The target is a bacterial winged helix DNA-binding domain protein.

Target sequence: MMSYGKALFFVLNGAGVLIMIQDPQPQRYLTDADELVFLVEEVPRKLRRLFDSSTARFGLTRTQWRALAYMFRTPGLTQTELAKCLELERASVGRVIDQLEEADYVVRRAVKGNRRVWTLHLLPKAIRILPALRSEADTVYARLLAGIPAADLITVKNLLAAMSANLE

Starting minibinder sequence: MKKFTKEEVDELIKNGENPLQALQDEAQYVLDNDPDLDPDDEEGFDEILKELSKENYELLGDYLMHFL

The predicted pose of the binder on its target:
């Protein structure tokens, strides 16, 4: 062990565990697997930042956009179901829905025969902005995929699906 | 109300068109061809758009979620 003067580095991994790494010089300290895992985490982080910028131009948070998308996808979605989709606590989703109701994007309706269950319904104002939402996503994805041949995209998709299945 | 087919949506996408915009275009078409409604009737447009969305949520919702 002849690493004179080298500092020891620690990082948190995805499970919240401190692990020791050698000096992060990319050429000699990273395996191909390490580089792949770094890229797999980096790409969605960059995508999220770009998408957050895009939705802010419409005066909506990303969470509000996601809520509208889920409600369009599933008419009559309940507040409890939306909370699961967004991975938010009940109180947090209640505030999101309150904000969307105040903006005239959404209305709550009581379920017939069960006044403790609220279904969520998009108003036309929200439906009118959905093309803009899709257009922003298309722009971000066009940047992501620029210069990548279609055959390579198919390969990447299949490999990511296989990696996902390995972690079941 | 018109129910888009998967083939119609795929063709729109192939041509670089936005299937979600197609809902709004169809709402305007329905409004323009109703002899009892004013083509500039914003409330009529909104009601037609709402009904078209109900008829097409399954297919177009998948399109929207794919990119979120």
């Amino acid at each position: 062990m002849m690493s004179y003067g080298k500092a020891l580095f620690f990082v948190l991994n995805g499970a919240g565990v401190l692990i020791m790494i050698q000096d992060p010089q990319p050429q000699r300290y990273l395996t191909d697997a390490d580089e792949l895992v770094f890229l797999v985490e980096e790409v969605p982080r960059k995508l999220r930042r770009l998408f957050d910028s895009s939705t802010a131009r419409f005066g909506l948070t990303r969470t509000q956009w996601r809520a509208l998308a889920y409600m369009f996808r599933t008419p009559g979605l309940t507040q409890t179901e939306l909370a699961k989709c967004l991975e938010l606590e009940r109180a947090s989703v209640g505030r999101v829905i309150d904000q969307l109701e105040e903006a005239d994007y959404v209305v709550r309706r009581a379920v017939k025969g069960n006044r403790r269950v609220w279904t969520l319904h998009l108003l036309p104002k929200a439906i009118r902005i959905l093309p803009a939402l899709r257009s922003e996503a298309d722009t971000v994805y066009a940047r992501l995929l620029a210069g990548i041949p279609a055959a390579d995209l198919i390969t990447v998709k299949n490999l990511l699906a296989a990696m996902s299945a390995n972690l079941e | 109300m018109k129910k888009f087919t998967k083939e119609e949506v795929d063709e729109l996408i192939k041509n670089g068109e936005n299937p979600l915009q197609a809902l709004q275009d169809e709402a305007q078409y329905v409004l323009d061809n109703d002899p009892d409604l004013d083509p500039d009737d914003e409330e009529g447009f909104d009601e037609i758009l709402k009904e078209l969305s109900k008829e097409n949520y399954e297919l177009l919702g998948d399109y929207l979620m794919h990119f979120l």

None of these binders was made or tested, so every structure and outcome is a prediction.

Problem: What's the predicted binding verdict on Y57H?

Solution: Favorable, with stronger binding predicted. Tyr57, in the binder's third helix, rests against the target's Pro75. Histidine keeps that contact and adds a hydrogen bond to the backbone of target Arg73, which plausibly explains the gain. Elsewhere, binder Ser53 meets target Phe72, while binder Met65 leaves Arg73. Y57H enters the working design.

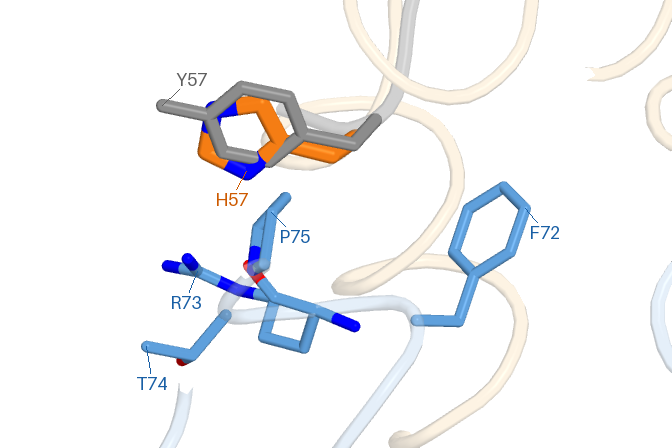
Y57H beside target Phe72, Arg73 and Pro75, with the old side chain gray, the new one orange and target residues blue. These views use one predicted model apiece and draw its polar contacts as dashes; the text follows the consensus of the predictions, so the two can differ.

Problem: Could L49Y give the binder a tighter modelled hold on the target?

Solution: No, a looser hold is predicted. Leu49, in the binder's third helix, lies against target Ile127. Tyrosine keeps that contact, hydrogen bonds to the Ile127 backbone and reaches target Arg128. However, binder Leu23 loses target Phe72, and binder Ser53 loses Ile127. The larger ring may disturb its neighbours more than its new contacts repay. Leu49 stays.

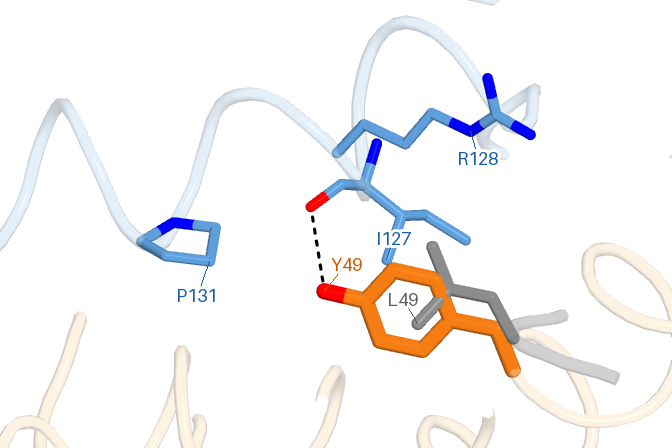
L49Y beside target Ile127, Arg128 and Pro131.

Problem: Is the L20D variant expected to gain or lose affinity?

Solution: It is expected to lose a great deal. Leu20, in the binder's second helix, nestles among target Leu130, Pro131 and Arg134. With aspartate, the binder cannot be placed reliably, so its new contacts are unknown. Burying a short, charged side chain on this largely nonpolar patch is probably costly. The mutation is dropped.

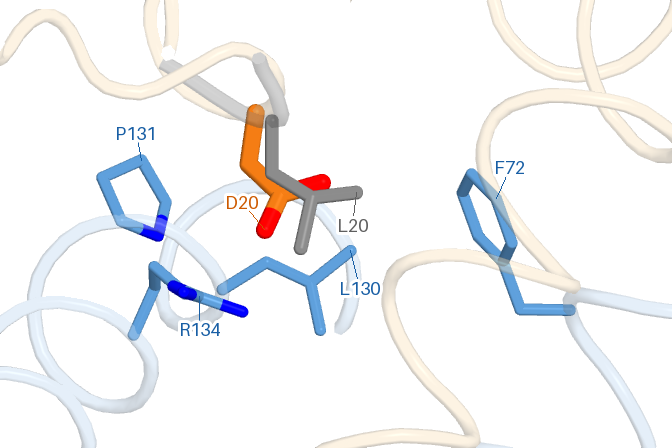
L20D with target Phe72, Leu130, Pro131 and Arg134.

Problem: Does D46E bring about stronger predicted binding than that of the working design?

Solution: No, computed binding weakens sharply. Asp46, in the binder's third helix, touches target Pro124 and forms a salt bridge with target Arg128. Glutamate keeps the charge but is one carbon longer, which may spoil a close fit. That remains a guess, because the variant yields no dependable bound structure. Asp46 stays.

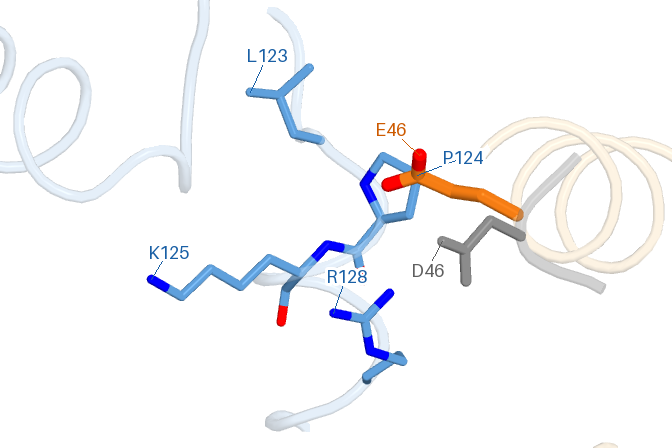
D46E laid onto the earlier design's pose, near target Pro124, Lys125 and Arg128.

Problem: If I may ask, does Q24R reduce the binder's modelled hold on the target?

Solution: Yes, the predicted hold is reduced. Gln24, in the binder's second helix, hydrogen bonds to the backbone of target Arg128. Arginine preserves that bond and also touches target Pro131, so the contacts alone do not explain the loss. A positive charge so near Arg128 may be unwelcome. The working design is unchanged.

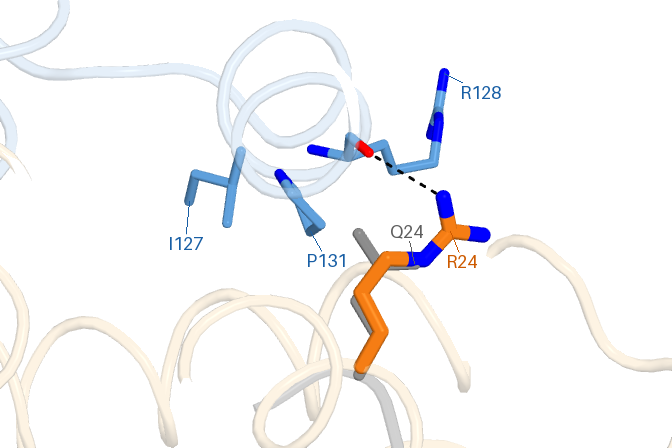
Q24R near target Ile127, Arg128 and Pro131.

Problem: What's the computed binding verdict on L20S?

Solution: Unfavorable, with weaker binding predicted. Where the binder's leucine spans target Leu130, Pro131 and Arg134, serine reaches only Pro131. Binder Leu64 also loses touch with target Ala69. Taken with the aspartate trial, this suggests that the site needs nonpolar bulk, which a small polar group cannot supply even when uncharged. Leu20 stays.

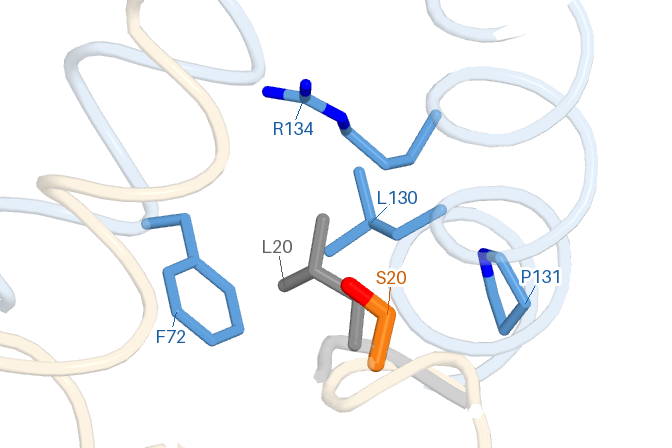
L20S among target Phe72, Leu130, Pro131 and Arg134.

Problem: Could L68I tighten the predicted hold?

Solution: No, the modelled hold stays similar. Leu68 ends the binder's tail, touching target Phe51 and Arg66 while its backbone hydrogen bonds to target Arg62. Isoleucine keeps Arg66, gives up the others and meets target Ala69. A chain end may be mobile enough to make such trades cheaply. The mutation is not kept.

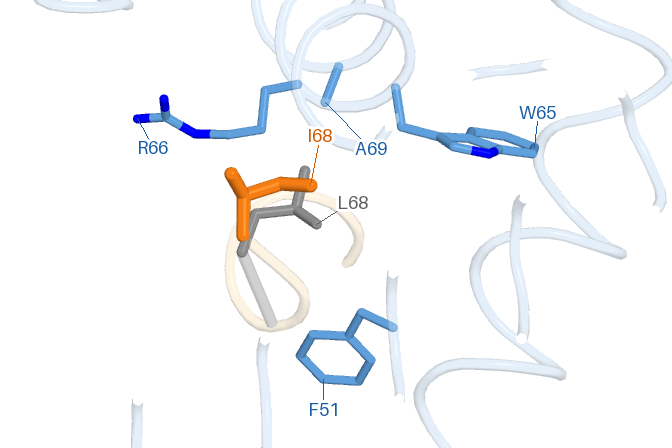
L68I with target Phe51, Trp65, Arg66 and Ala69.

Problem: Should we expect the K50M variant to gain or lose affinity?

Solution: It is predicted to gain affinity. Lys50, in the binder's third helix, only grazes target Ile127, whereas methionine settles against both Ile127 and Pro124. A flexible, uncharged chain seems better suited to these nonpolar partners. Meanwhile, binder Met65 regains target Arg73, and the tail loses its hydrogen bond to target Arg62. K50M joins the working design.

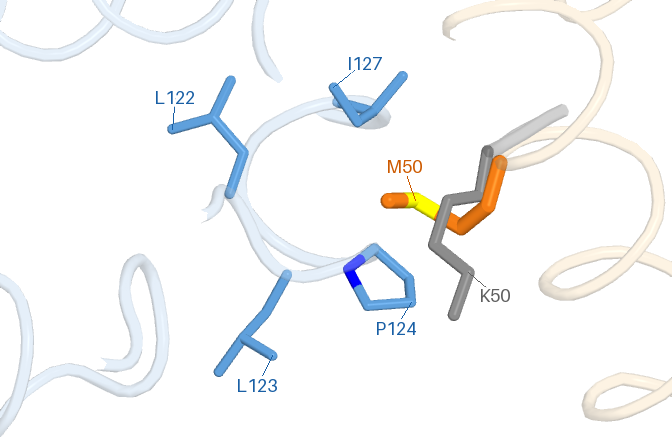
K50M beside target Leu122, Leu123, Pro124 and Ile127.

Problem: Does E58D produce stronger computed binding than the working design has?

Solution: No, predicted binding is about equal. Glu58, in the binder's third helix, just brushes target Arg73, and aspartate does likewise. Side-chain length apparently matters little at this fringe, in contrast to binder position 46, where the acid forms a salt bridge. Glu58 stays.

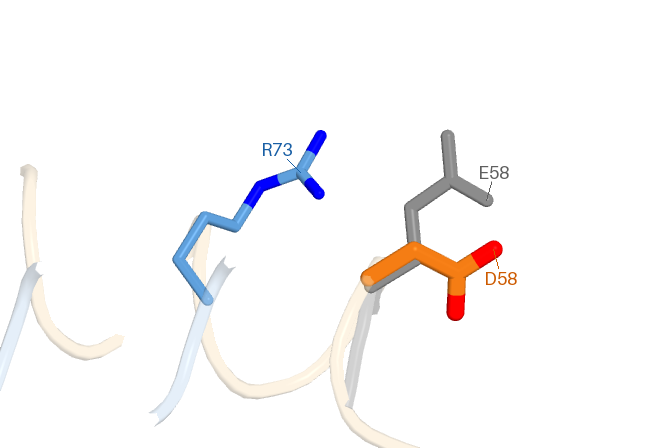
E58D near target Arg73.

Problem: May I ask whether S53E weakens the binder's predicted hold?

Solution: Yes, the computed hold is greatly reduced. Ser53, in the binder's third helix, sits against target Phe72 and Ile127. Glutamate touches the same residues, and binder Gln21 gains contact with target Pro131, so lost contacts are not the explanation. More likely, a larger, charged group pays heavily for shedding water between hydrophobic side chains. Ser53 stays.

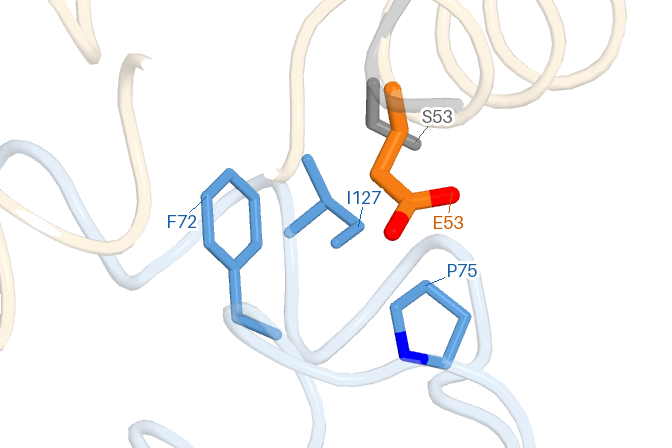
S53E with target Phe72, Pro75 and Ile127.

Problem: What verdict do the binding predictions give Q24L?

Solution: A favorable one, with stronger binding expected. Binder Gln24 now lies against target Arg128 and Pro131 and hydrogen bonds to the Arg128 backbone. Leucine keeps the packing without the bond. Binder Ser53 also loses target Phe72, and binder Tyr63 loses a hydrogen bond to target Arg134. Despite these losses, a nonpolar side chain may suit the proline ring and arginine stem better than glutamine or arginine does. Q24L is carried forward.

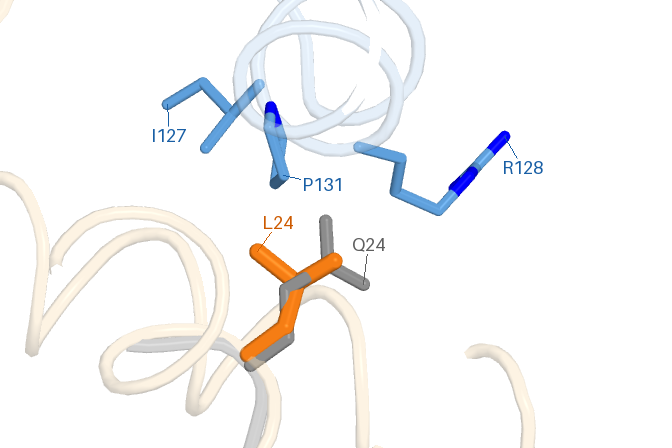
Q24L beside target Ile127, Arg128 and Pro131.

Problem: Could L68I give this updated working design a tighter modelled hold?

Solution: No, the predicted hold again stays similar. Binder Leu68 now rests on target Trp65, with its backbone hydrogen bonded to target Tyr141. Isoleucine merely skims target Phe51, Arg62, Arg66, Tyr70 and Tyr141. Such different contacts with so little effect suggest that this side chain contributes little. Leu68 stays.

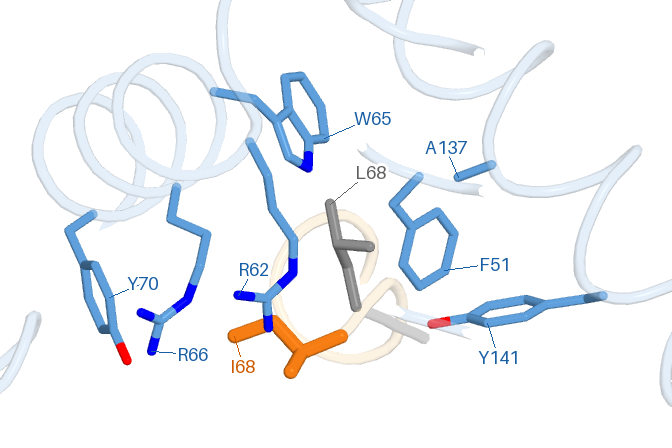
L68I among target Phe51, Arg62, Trp65, Arg66, Tyr70 and Tyr141.

Problem: Is Y63W predicted to raise or lower affinity?

Solution: Neither, as computed affinity roughly holds. Tyr63, in the binder's third helix, leans on target Arg134, bonds to it through the binder backbone, and hydrogen bonds to target Asp138. Tryptophan retains the Arg134 interactions but loses the Asp138 bond, and binder Leu20 parts from Arg134. Either aromatic ring seems adequate, making the Asp138 bond look dispensable. Tyr63 stays.

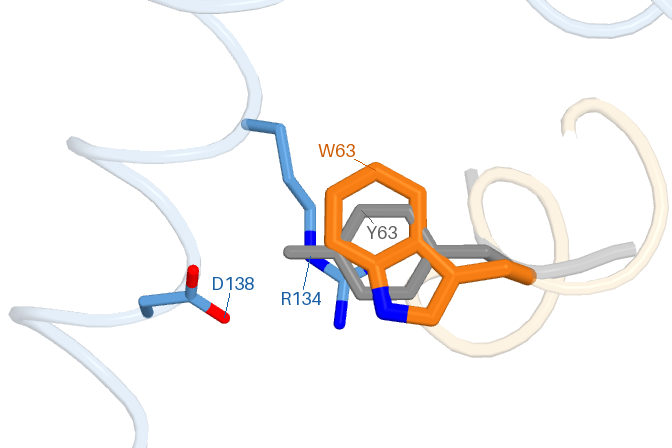
Y63W with target Arg134 and Asp138.

Problem: Does Q21L lead to stronger predicted binding than that of the working design?

Solution: No, modelled binding weakens. Gln21, in the binder's second helix, touches target Pro131, as does leucine. Binder Asn18 gains a hydrogen bond to target Ser135, but binder Leu24 comes away from target Arg128. That shift may be the cost, although the contacts give no clear answer. Gln21 stays.

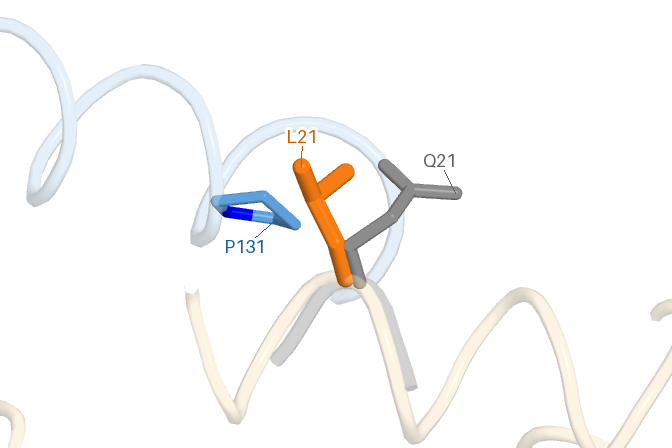
Q21L beside target Pro131.

Problem: If you don't mind the question, does L23F reduce the modelled hold?

Solution: No, the predicted hold is essentially unaffected. Leu23, in the binder's second helix, contacts target Phe72, while phenylalanine contacts target Ile127 instead. Exchanging one hydrophobic partner for another appears to be an even trade. Leu23 stays.

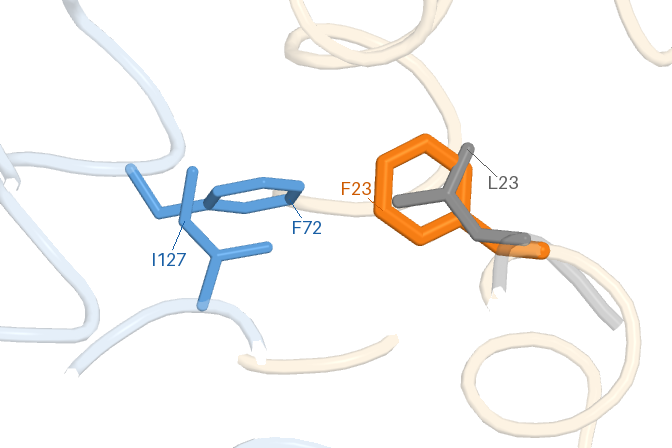
L23F with target Phe72 and Ile127.

Problem: What's the predicted verdict on binding for M50L?

Solution: Indifferent, with no real change expected. Binder Met50 covers target Pro124 and Ile127, whereas leucine keeps only Pro124. Nearby, binder Ser53 regains target Phe72. The earlier advantage over lysine therefore probably reflects nonpolar character more than methionine's particular shape. Met50 stays.

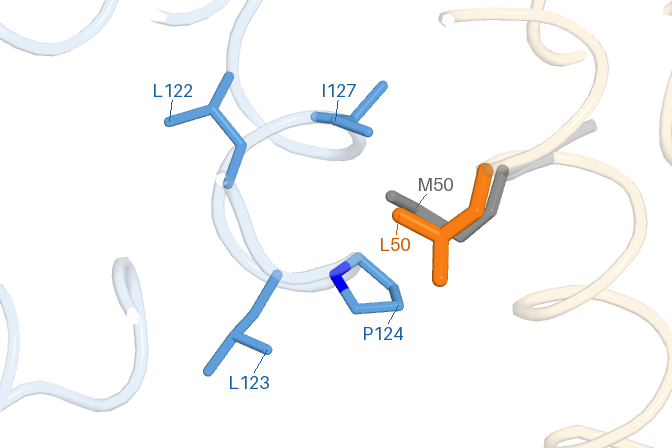
M50L near target Leu122, Leu123, Pro124 and Ile127.

Problem: Could H57L give the binder a tighter computed hold?

Solution: No, a far looser hold is predicted. Leucine still touches target Pro75 but cannot make the hydrogen bond from binder His57 to the backbone of target Arg73. Binder Leu60 and Leu64 also lose target Phe72, and binder Leu20 loses target Arg134. Since tyrosine lacks the bond too, histidine may help seat the helix. His57 stays.

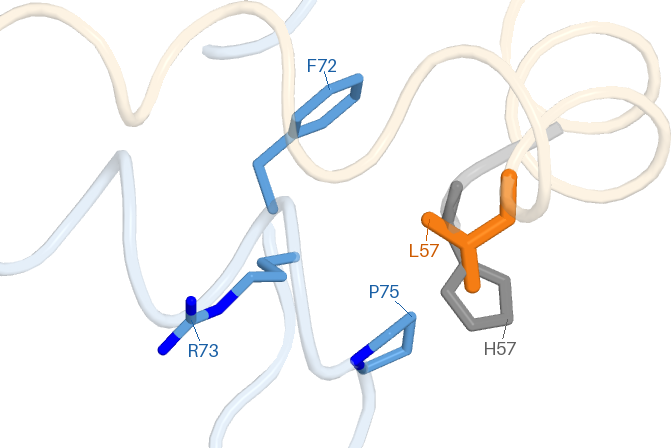
H57L beside target Phe72, Arg73 and Pro75.

The best design overall carries Y57H, K50M and Q24L. It is predicted to bind far better than the starting design, and its interface is modelled with confidence.

Final sequence: MKKFTKEEVDELIKNGENPLQALLDEAQYVLDNDPDLDPDDEEGFDEILMELSKENHELLGDYLMHFL

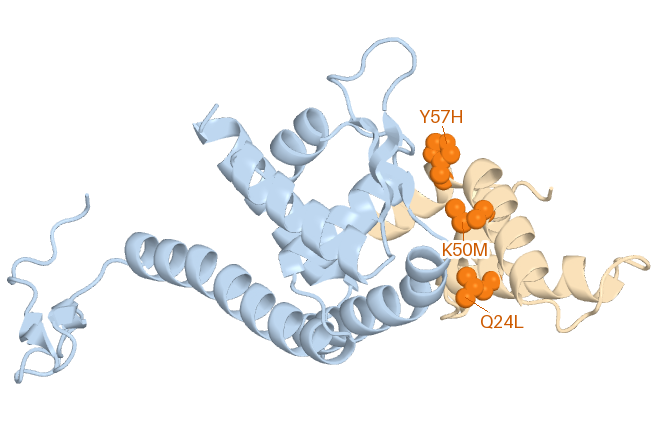
The whole final complex, with the target pale blue, the binder pale orange and the side chains that differ from the start as orange spheres.

What does this target want from a binder? The predictions favor nonpolar cover over its Phe72, Pro124, Ile127, Leu130 and Pro131. On the binder, that means leucine at positions 20, 24 and 49, methionine or leucine at 50, and leucine or phenylalanine at 23. Binder Leu60, Leu64 and Met65 extend the modelled packing from Phe72 toward target Ala69 and Tyr70, though no trial varies them.

The predictions also favor well-placed polar groups on the binder: His57 for the backbone of target Arg73, Asp46 for target Arg128, a small serine at 53 and glutamine over leucine at 21. Position 63 accepts tyrosine or tryptophan, and positions 58 and 68 tolerate conservative swaps. The predictions weigh most heavily against acids at 20 or 53, a longer acid at 46 and leucine at 57, and they also disfavor serine at 20, arginine at 24 and a bulky tyrosine at 49.